Scientist: A tryptophan on one of the target's helices stands out at this site, with acidic side chains nearby. The target is the eukaryotic small ribosomal subunit protein cS23, and our binder is a nanobody.

Target: MQKFVWKVVCLENKIAICLDQQLADKTSPVTEYFFWPQSDAWDELNKLLESKPWITLSNRIFVLNILTDLINYWDEKKSFDQSDWPLLKEKFPDVVFIYIK

Starting nanobody: QVQLVESGGGLVQAGGSLKVSCAASGRAFKRLPMAWFRQAPGKEREFVSGIQVLGQTSYADSVKGRFTISRDNTKNTVSLQMDSLKPEDTAVYYCAALLVTYLDIRDPENMNYWGQGTQVTVSS

This is the structural model for those sequences.
């Protein structure tokens, strides 16, 4: 079964999002980073995942649902501050959050 | 932050067809699971049809084969084509949107945004 991990860099007034694939003992990039909301990361990531035939439909739906919920939540909050960390980990346990600021 | 506006309701004879549409405001539409619910006088609001972000559809048993849900992300609309209409389809039809993809789209308590509704009346 394929295993994918969303990585999200939490920045001031934006997030950067990419997908990695876990292969055996290591991860490798599936996508580059895309920004939200100044760029349309959802649309870019959706198109890229559709273009990769080795990703099964069920896995694509699964990872896109997580991305969708994440971006919709960001759009309601408008920021992911360090104080949000406990709730973010609870709501998105399968997402790796990286806080730089 | 999402506003939903239904249109296309009206009076139609049994056996006829009608298309109701829901226009969504905002850039979030393409990321929202969308659903139609209906409520007849004296009854509880009930699920009619839903469509997921990637287009997977579901239908209440009472409308399966007669109703077709679709979405158009370029026009920010979701539509319900209703064929072979029956008097028991008479109701106010509500468009609804869900923010959380893992919640049950059939449950009205899970919906985050609602339209104001459009009346559909099917005469004998």
């Amino acid at each position: 079964m394929q295993k994918f991990v969303w990585k999200v860099v939490c920045l001031e007034n934006k997030i950067a999002i990419c997908l990695d694939q876990q292969l055996a003992d290591k991860t490798s990039p599936v996508t580059e980073y895309f920004f939200w909301p100044q760029s349309d990361a959802w649309d870019e990531l959706n198109k890229l995942l559709e273009s990769k035939p080795w990703i099964t439909l069920s896995n694509r739906i699964f990872v896109l649902n997580i991305l969708t919920d994440l971006i919709n939540y960001w759009d309601e909050k408008k920021s992911f501050d360090q104080s949000d960390w406990p709730l973010l980990k609870e709501k998105f346990p399968d997402v790796v959050f990286i806080y730089i600021k | 932050q999402v506003q939903l506006v239904e249109s296309g309701g009206g009076l139609v004879q049994a056996g006829g067809s009608l298309k109701v549409s829901c226009a969504a405001s905002g850039r979030a539409f393409k990321r929202l699971p969308m659903a139609w619910f209906r409520q007849a006088p004296g009854k509880e609001r009930e699920f009619v049809s839903g469509i997921q972000v990637l287009g997977q559809t579901s239908y209440a048993d009472s409308v399966k084969g007669r109703f077709t849900i679709s979405r158009d992300n370029t026009k920010n609309t979701v539509s319900l084509q209703m064929d072979s209409l029956k008097p028991e389809d008479t109701a106010v039809y509500y468009c609804a949107a869900l923010l959380v993809t893992y919640l049950d789209i059939r449950d009205p308590e899970n919906m985050n945004y609602w339209g104001q509704g459009t009346q559909v009346t099917v005469s004998s």

Numbering runs sequentially along each chain, without an antibody scheme. How do they meet?

Colleague: Every structure and outcome here is computed, with nothing measured. That tryptophan is the target's W42, contacted by the binder's K30 and R31 in CDR1 and V53 in CDR2. CDR3 lies along the target's helix from N65 to E76.

Scientist: Take R to E at position 31 with Y to I at position 113. Does that bind more or less tightly?

Colleague: Far less tightly, the prediction says, with no reliable pose. The binder's R31 rests against the target's W36, W42 and I71, hydrogen-bonds to N72 and forms a salt bridge with D75. Glutamate probably repels D75, but isoleucine also cannot make Y113's hydrogen bond to the target's E76, so either could matter.

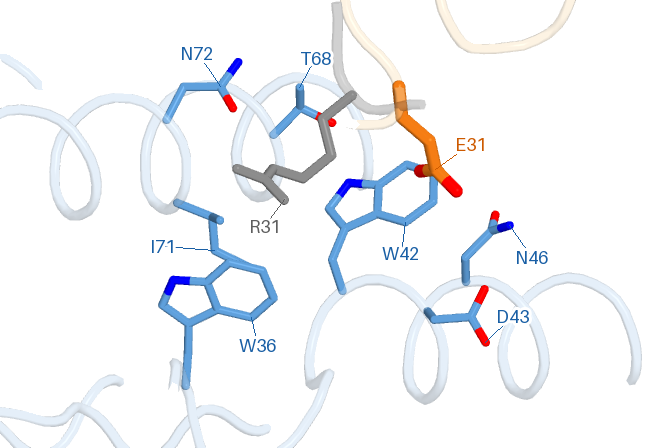
R to E at position 31, overlaid on the earlier pose, with the old side chain gray, the new one orange and target residues, including W36, W42 and N72, blue. Only one of the repeated predictions is pictured each time, with dashes for its possible hydrogen bonds; only those that persist from model to model count as bonds in the text.

Scientist: What happens with L to Q at position 99 and T to D at position 101?

Colleague: Predicted binding drops sharply, and the pose is uncertain. The binder's L99 leans on the target's N72 and E76, while T101 sits against N65, T68 and D69, hydrogen-bonding to D69 and the N65 backbone. Aspartate beside D69 plausibly causes repulsion, though this round cannot separate the substitutions.

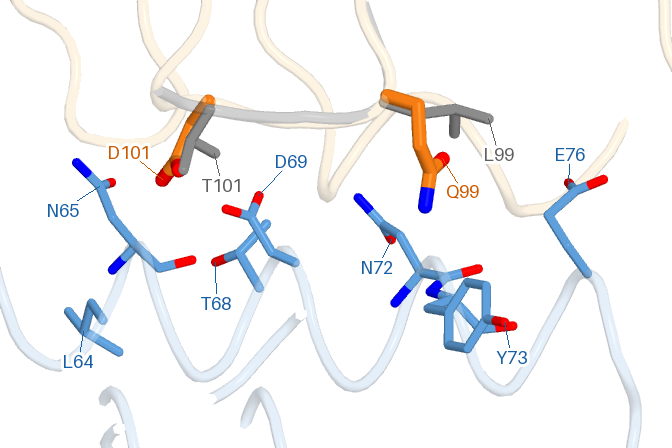
The substitutions at 99 and 101, overlaid on the earlier pose, near target D69, N72 and E76.

Scientist: V to S at position 100: keep or toss?

Colleague: Keep; predicted binding improves, making this the working design. Both side chains only graze the target's D69, so the contacts don't explain the gain.

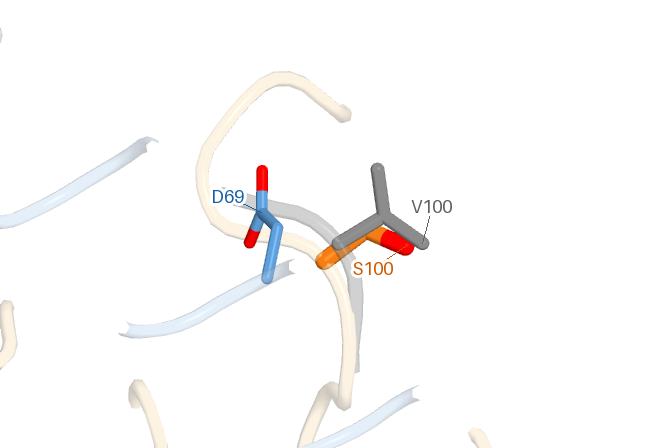
V to S at position 100, beside target D69.

Scientist: Is L to S at position 99 worthwhile?

Colleague: Probably not; binding is predicted to fall. The backbone hydrogen bond to the target's N72 survives, but packing against N72 and E76 disappears, as does the binder's Y102 contact with D69. Serine seems too short.

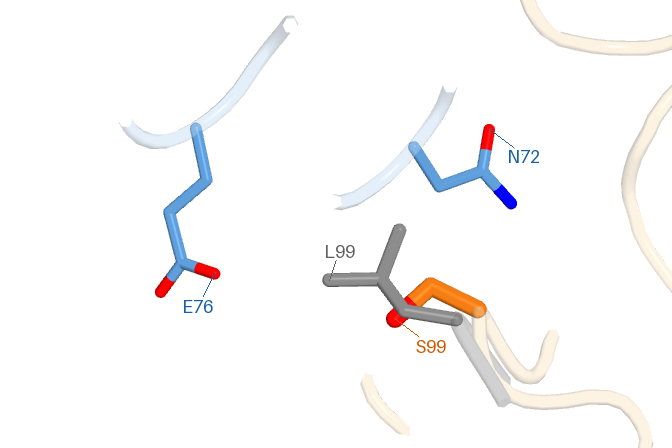
L to S at position 99, with target N72 and E76.

Scientist: Does R to I at position 31 with L to E at position 32 gain or lose affinity?

Colleague: It loses much of its predicted affinity, and no dependable pose emerges. Isoleucine cannot pair with the target's D75. The binder's L32 only brushes N72, but glutamate there adds negative charge near an acidic surface and may contribute.

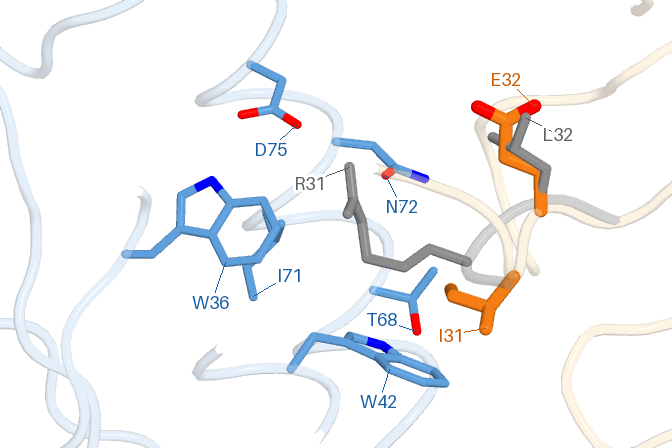
The substitutions at 31 and 32, overlaid on the earlier pose, near target W42, N72 and D75.

Scientist: Would R to K at position 31 with L to G at position 54 bind more or less tightly?

Colleague: Much less tightly in the model, which cannot place the binder confidently. Lysine keeps the charge but lacks arginine's flat, hydrogen-bonding tip. Glycine removes the side chain that meets the target's I61 and L64. Either loss could be responsible.

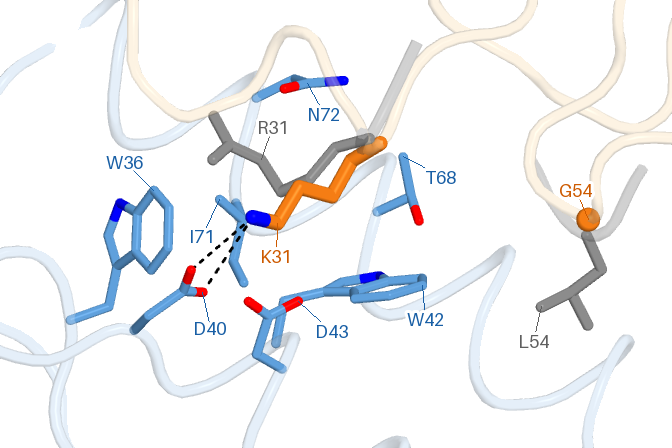
The substitutions at 31 and 54, with target W36, W42 and N72.

Scientist: And if we introduce T to S at position 101?

Colleague: Predicted binding decreases steeply, leaving the pose in doubt. Serine keeps the hydroxyl but lacks the methyl group, which I infer helps seat threonine against the target's N65, T68 and D69.

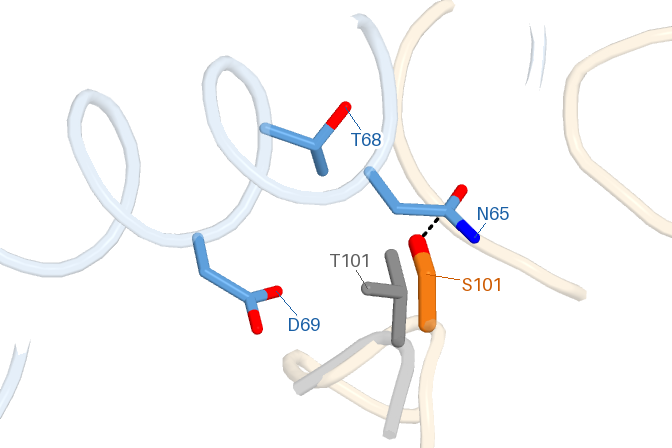
T to S at position 101, with target N65, T68 and D69.

Scientist: Keep or toss R to P at position 31?

Colleague: Toss; computed binding is far worse, with no trustworthy pose. Proline cannot reach the target's D75 and constrains the backbone, which may also disturb the hydrogen bonding to N72.

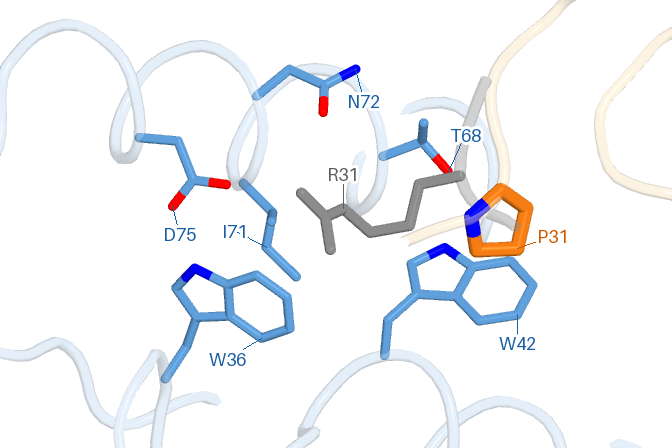
R to P at position 31, with target W42, N72 and D75.

Scientist: Is P to G at position 33 with L to R at position 99 worth it?

Colleague: Yes, a large gain is predicted, and both enter the working design. The binder's R99 keeps the backbone hydrogen bond to the target's N72 and adds a salt bridge with E76. The binder's V53 now touches T68, while T101 loses its bond to N65. Charge pairing is a plausible cause, but G33, despite making no steady contact, could help by relaxing CDR1.

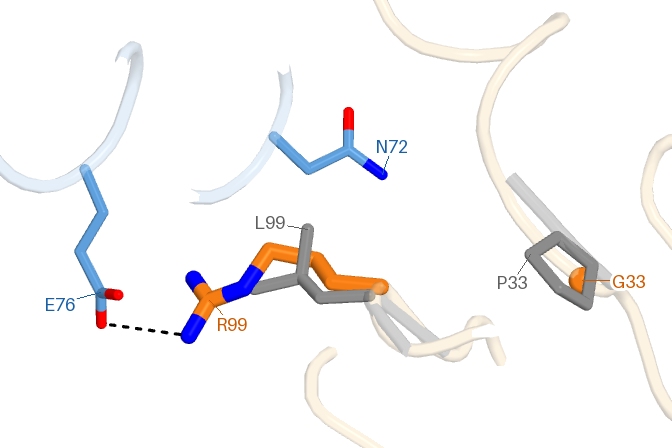
The substitutions at 33 and 99, with target N72 and E76.

Scientist: Does R to W at position 31 gain or lose affinity?

Colleague: It loses heavily in the prediction. Tryptophan still contacts the target's W36, W42 and I71, but gives up the D75 salt bridge and the side-chain hydrogen bond to N72. The binder's K30 also leaves W42. Packing alone appears insufficient here.

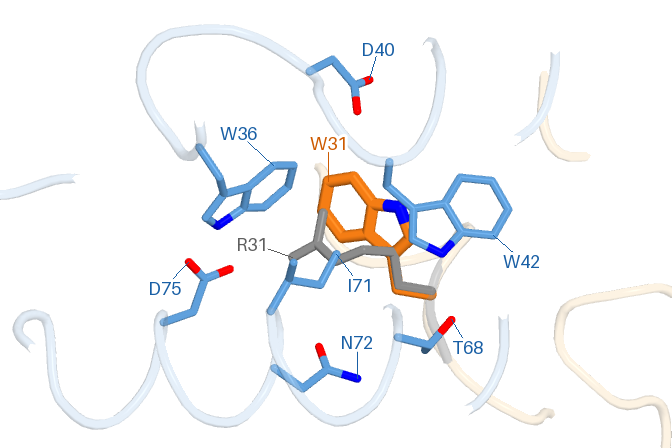
R to W at position 31, with target W36, W42, I71 and D75.

Scientist: How tightly does K to Q at position 30 with S to H at position 100 bind?

Colleague: Far less tightly than the working design, as modelled. The binder's Q30 still touches the target's W42 but forfeits lysine's salt bridges with D40 and D43. H100 just skims D69 and E76. I suspect the lost charge, though it isn't isolated.

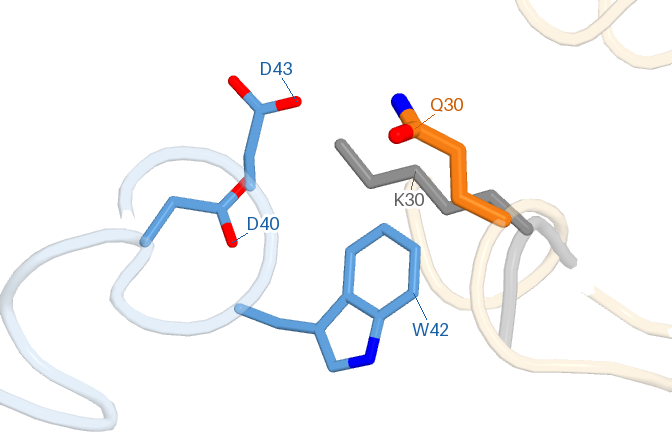
K to Q at position 30, with target D40, W42 and D43.

Scientist: What does Y to F at position 102 do?

Colleague: Predicted binding decreases. Tyrosine rests on the target's D69, whereas phenylalanine also reaches F62, N65 and I66. The binder's S100 and T101 gain hydrogen bonds, yet R99 loses its bond to N72 and its salt bridge with E76. The new contacts apparently don't repay that loss.

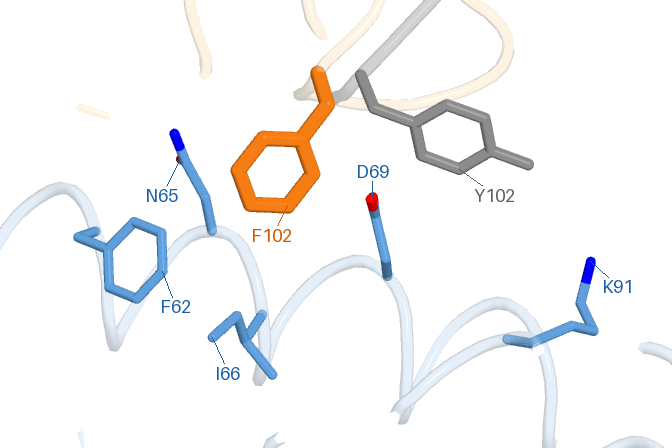
Y to F at position 102, with target F62, N65, I66 and D69.

Scientist: L to G at position 32 and Y to N at position 102: keep or toss?

Colleague: Toss; predicted binding worsens greatly, and the pose is unresolved. Asparagine removes the ring lying on the target's D69, while glycine may loosen CDR1 beside R31. Their effects can't be separated.

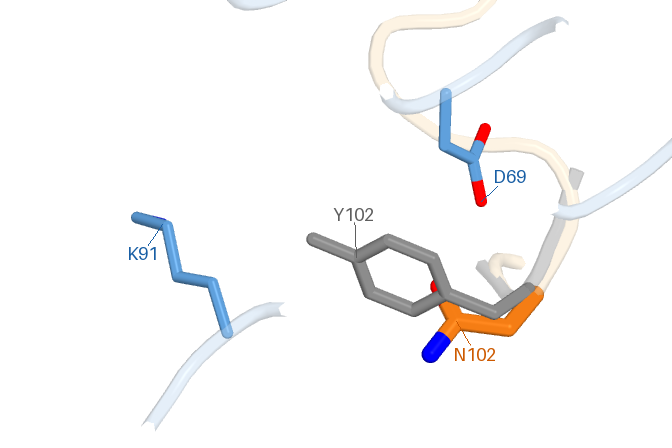
Y to N at position 102, with target D69 and K91.

Scientist: Is R to H at position 31 worth making?

Colleague: Probably not; a large fall is predicted. Histidine retains the target's W36 and W42 and both hydrogen bonds to N72, but loses I71 and D75. Being shorter and mostly neutral, it seems unable to replace arginine's reach and charge.

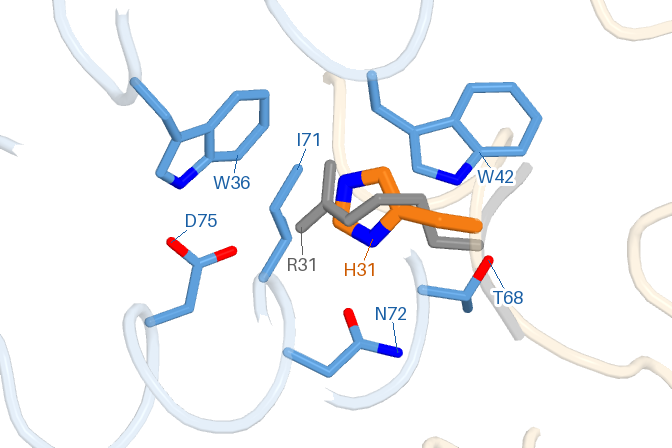
R to H at position 31, with target W42, I71, N72 and D75.

Scientist: Does T to R at position 101 with Y to H at position 102 gain or lose affinity?

Colleague: It loses a great deal of computed affinity, with no convincing pose. Arginine's charge might suit the target's D69, but its bulk may not fit where threonine nestles against the helix. The smaller ring at binder position 102 could also contribute.

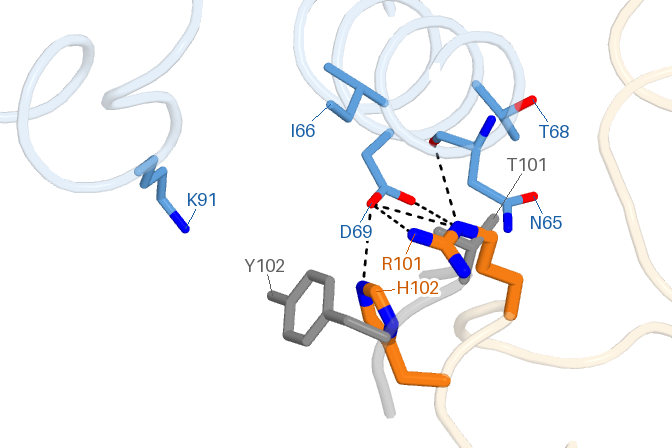
The substitutions at 101 and 102, with target N65, T68 and D69.

Scientist: Does R to T at position 31 with T to S at position 101 bind more or less tightly?

Colleague: Far less tightly, by prediction. Hydrogen bonds to the target's N72 and D69 persist, but the binder's T31 loses W36, I71 and D75, and S101 no longer packs against T68 or D69. The binder's K30 also loses its D43 salt bridge. Those hydrogen bonds seem insufficient by themselves.

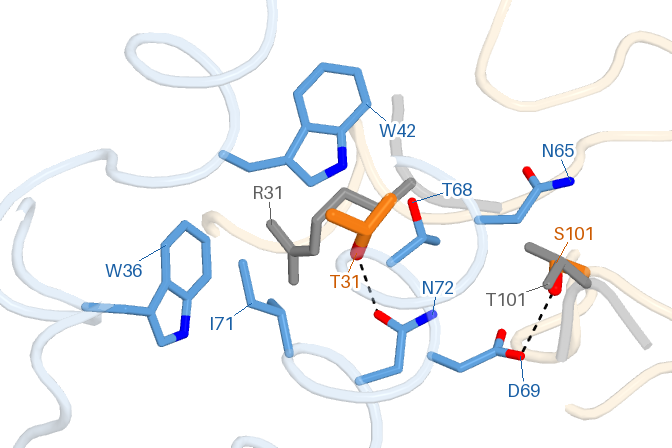
The substitutions at 31 and 101, with target W42, D69 and N72.

Scientist: What happens with L to Y at position 54 and S to T at position 100?

Colleague: Predicted binding increases, so both join the working design. The binder's Y54 keeps the target's L64 and trades I61 for packing and a hydrogen bond with N46. T100 still only grazes D69, while R99 regains packing against N72. Tyrosine's new bond is the likelier explanation, though the substitutions come together.

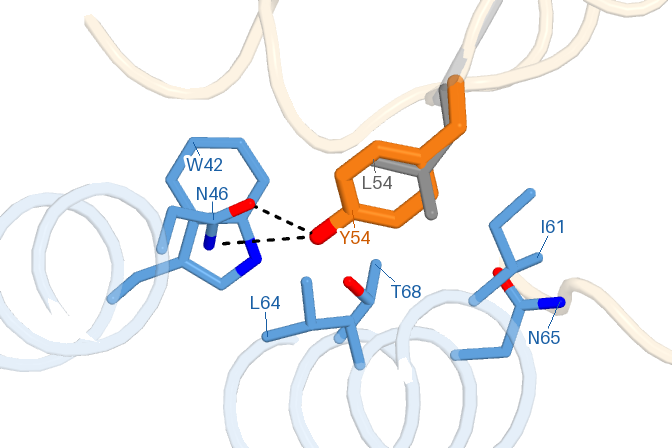
L to Y at position 54, with target N46, I61 and L64.

Scientist: Which design is best overall?

Colleague: That one, carrying G33, Y54, R99 and T100. It has a confidently modelled interface and is predicted to bind far better than the start. Its R27 also contacts the target's W36 and hydrogen-bonds to the P37 backbone.

Final nanobody: QVQLVESGGGLVQAGGSLKVSCAASGRAFKRLGMAWFRQAPGKEREFVSGIQVYGQTSYADSVKGRFTISRDNTKNTVSLQMDSLKPEDTAVYYCAALRTTYLDIRDPENMNYWGQGTQVTVSS

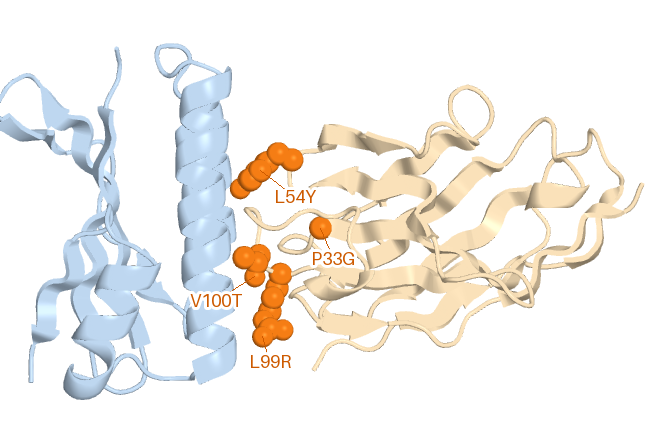
The final complex, with the target pale blue, the binder pale orange and side chains that differ from the start as orange spheres.

Scientist: So what does this target want?

Colleague: The predictions favor positive side chains placed against its acidic residues: binder K30 at D40 and D43, R99 at E76, and especially R31, which combines packing on W36, W42 and I71 with bonds to N72 and D75. They favor a compact, branched threonine at 101, tyrosine at 102 over D69, and probably tyrosine at 54 reaching N46. Position 100 makes little contact and accepts a small polar side chain. They argue against replacing R31 or T101, shrinking position 99, adding acidic residues at this interface, or gaining hydrophobic contact at the cost of a salt bridge.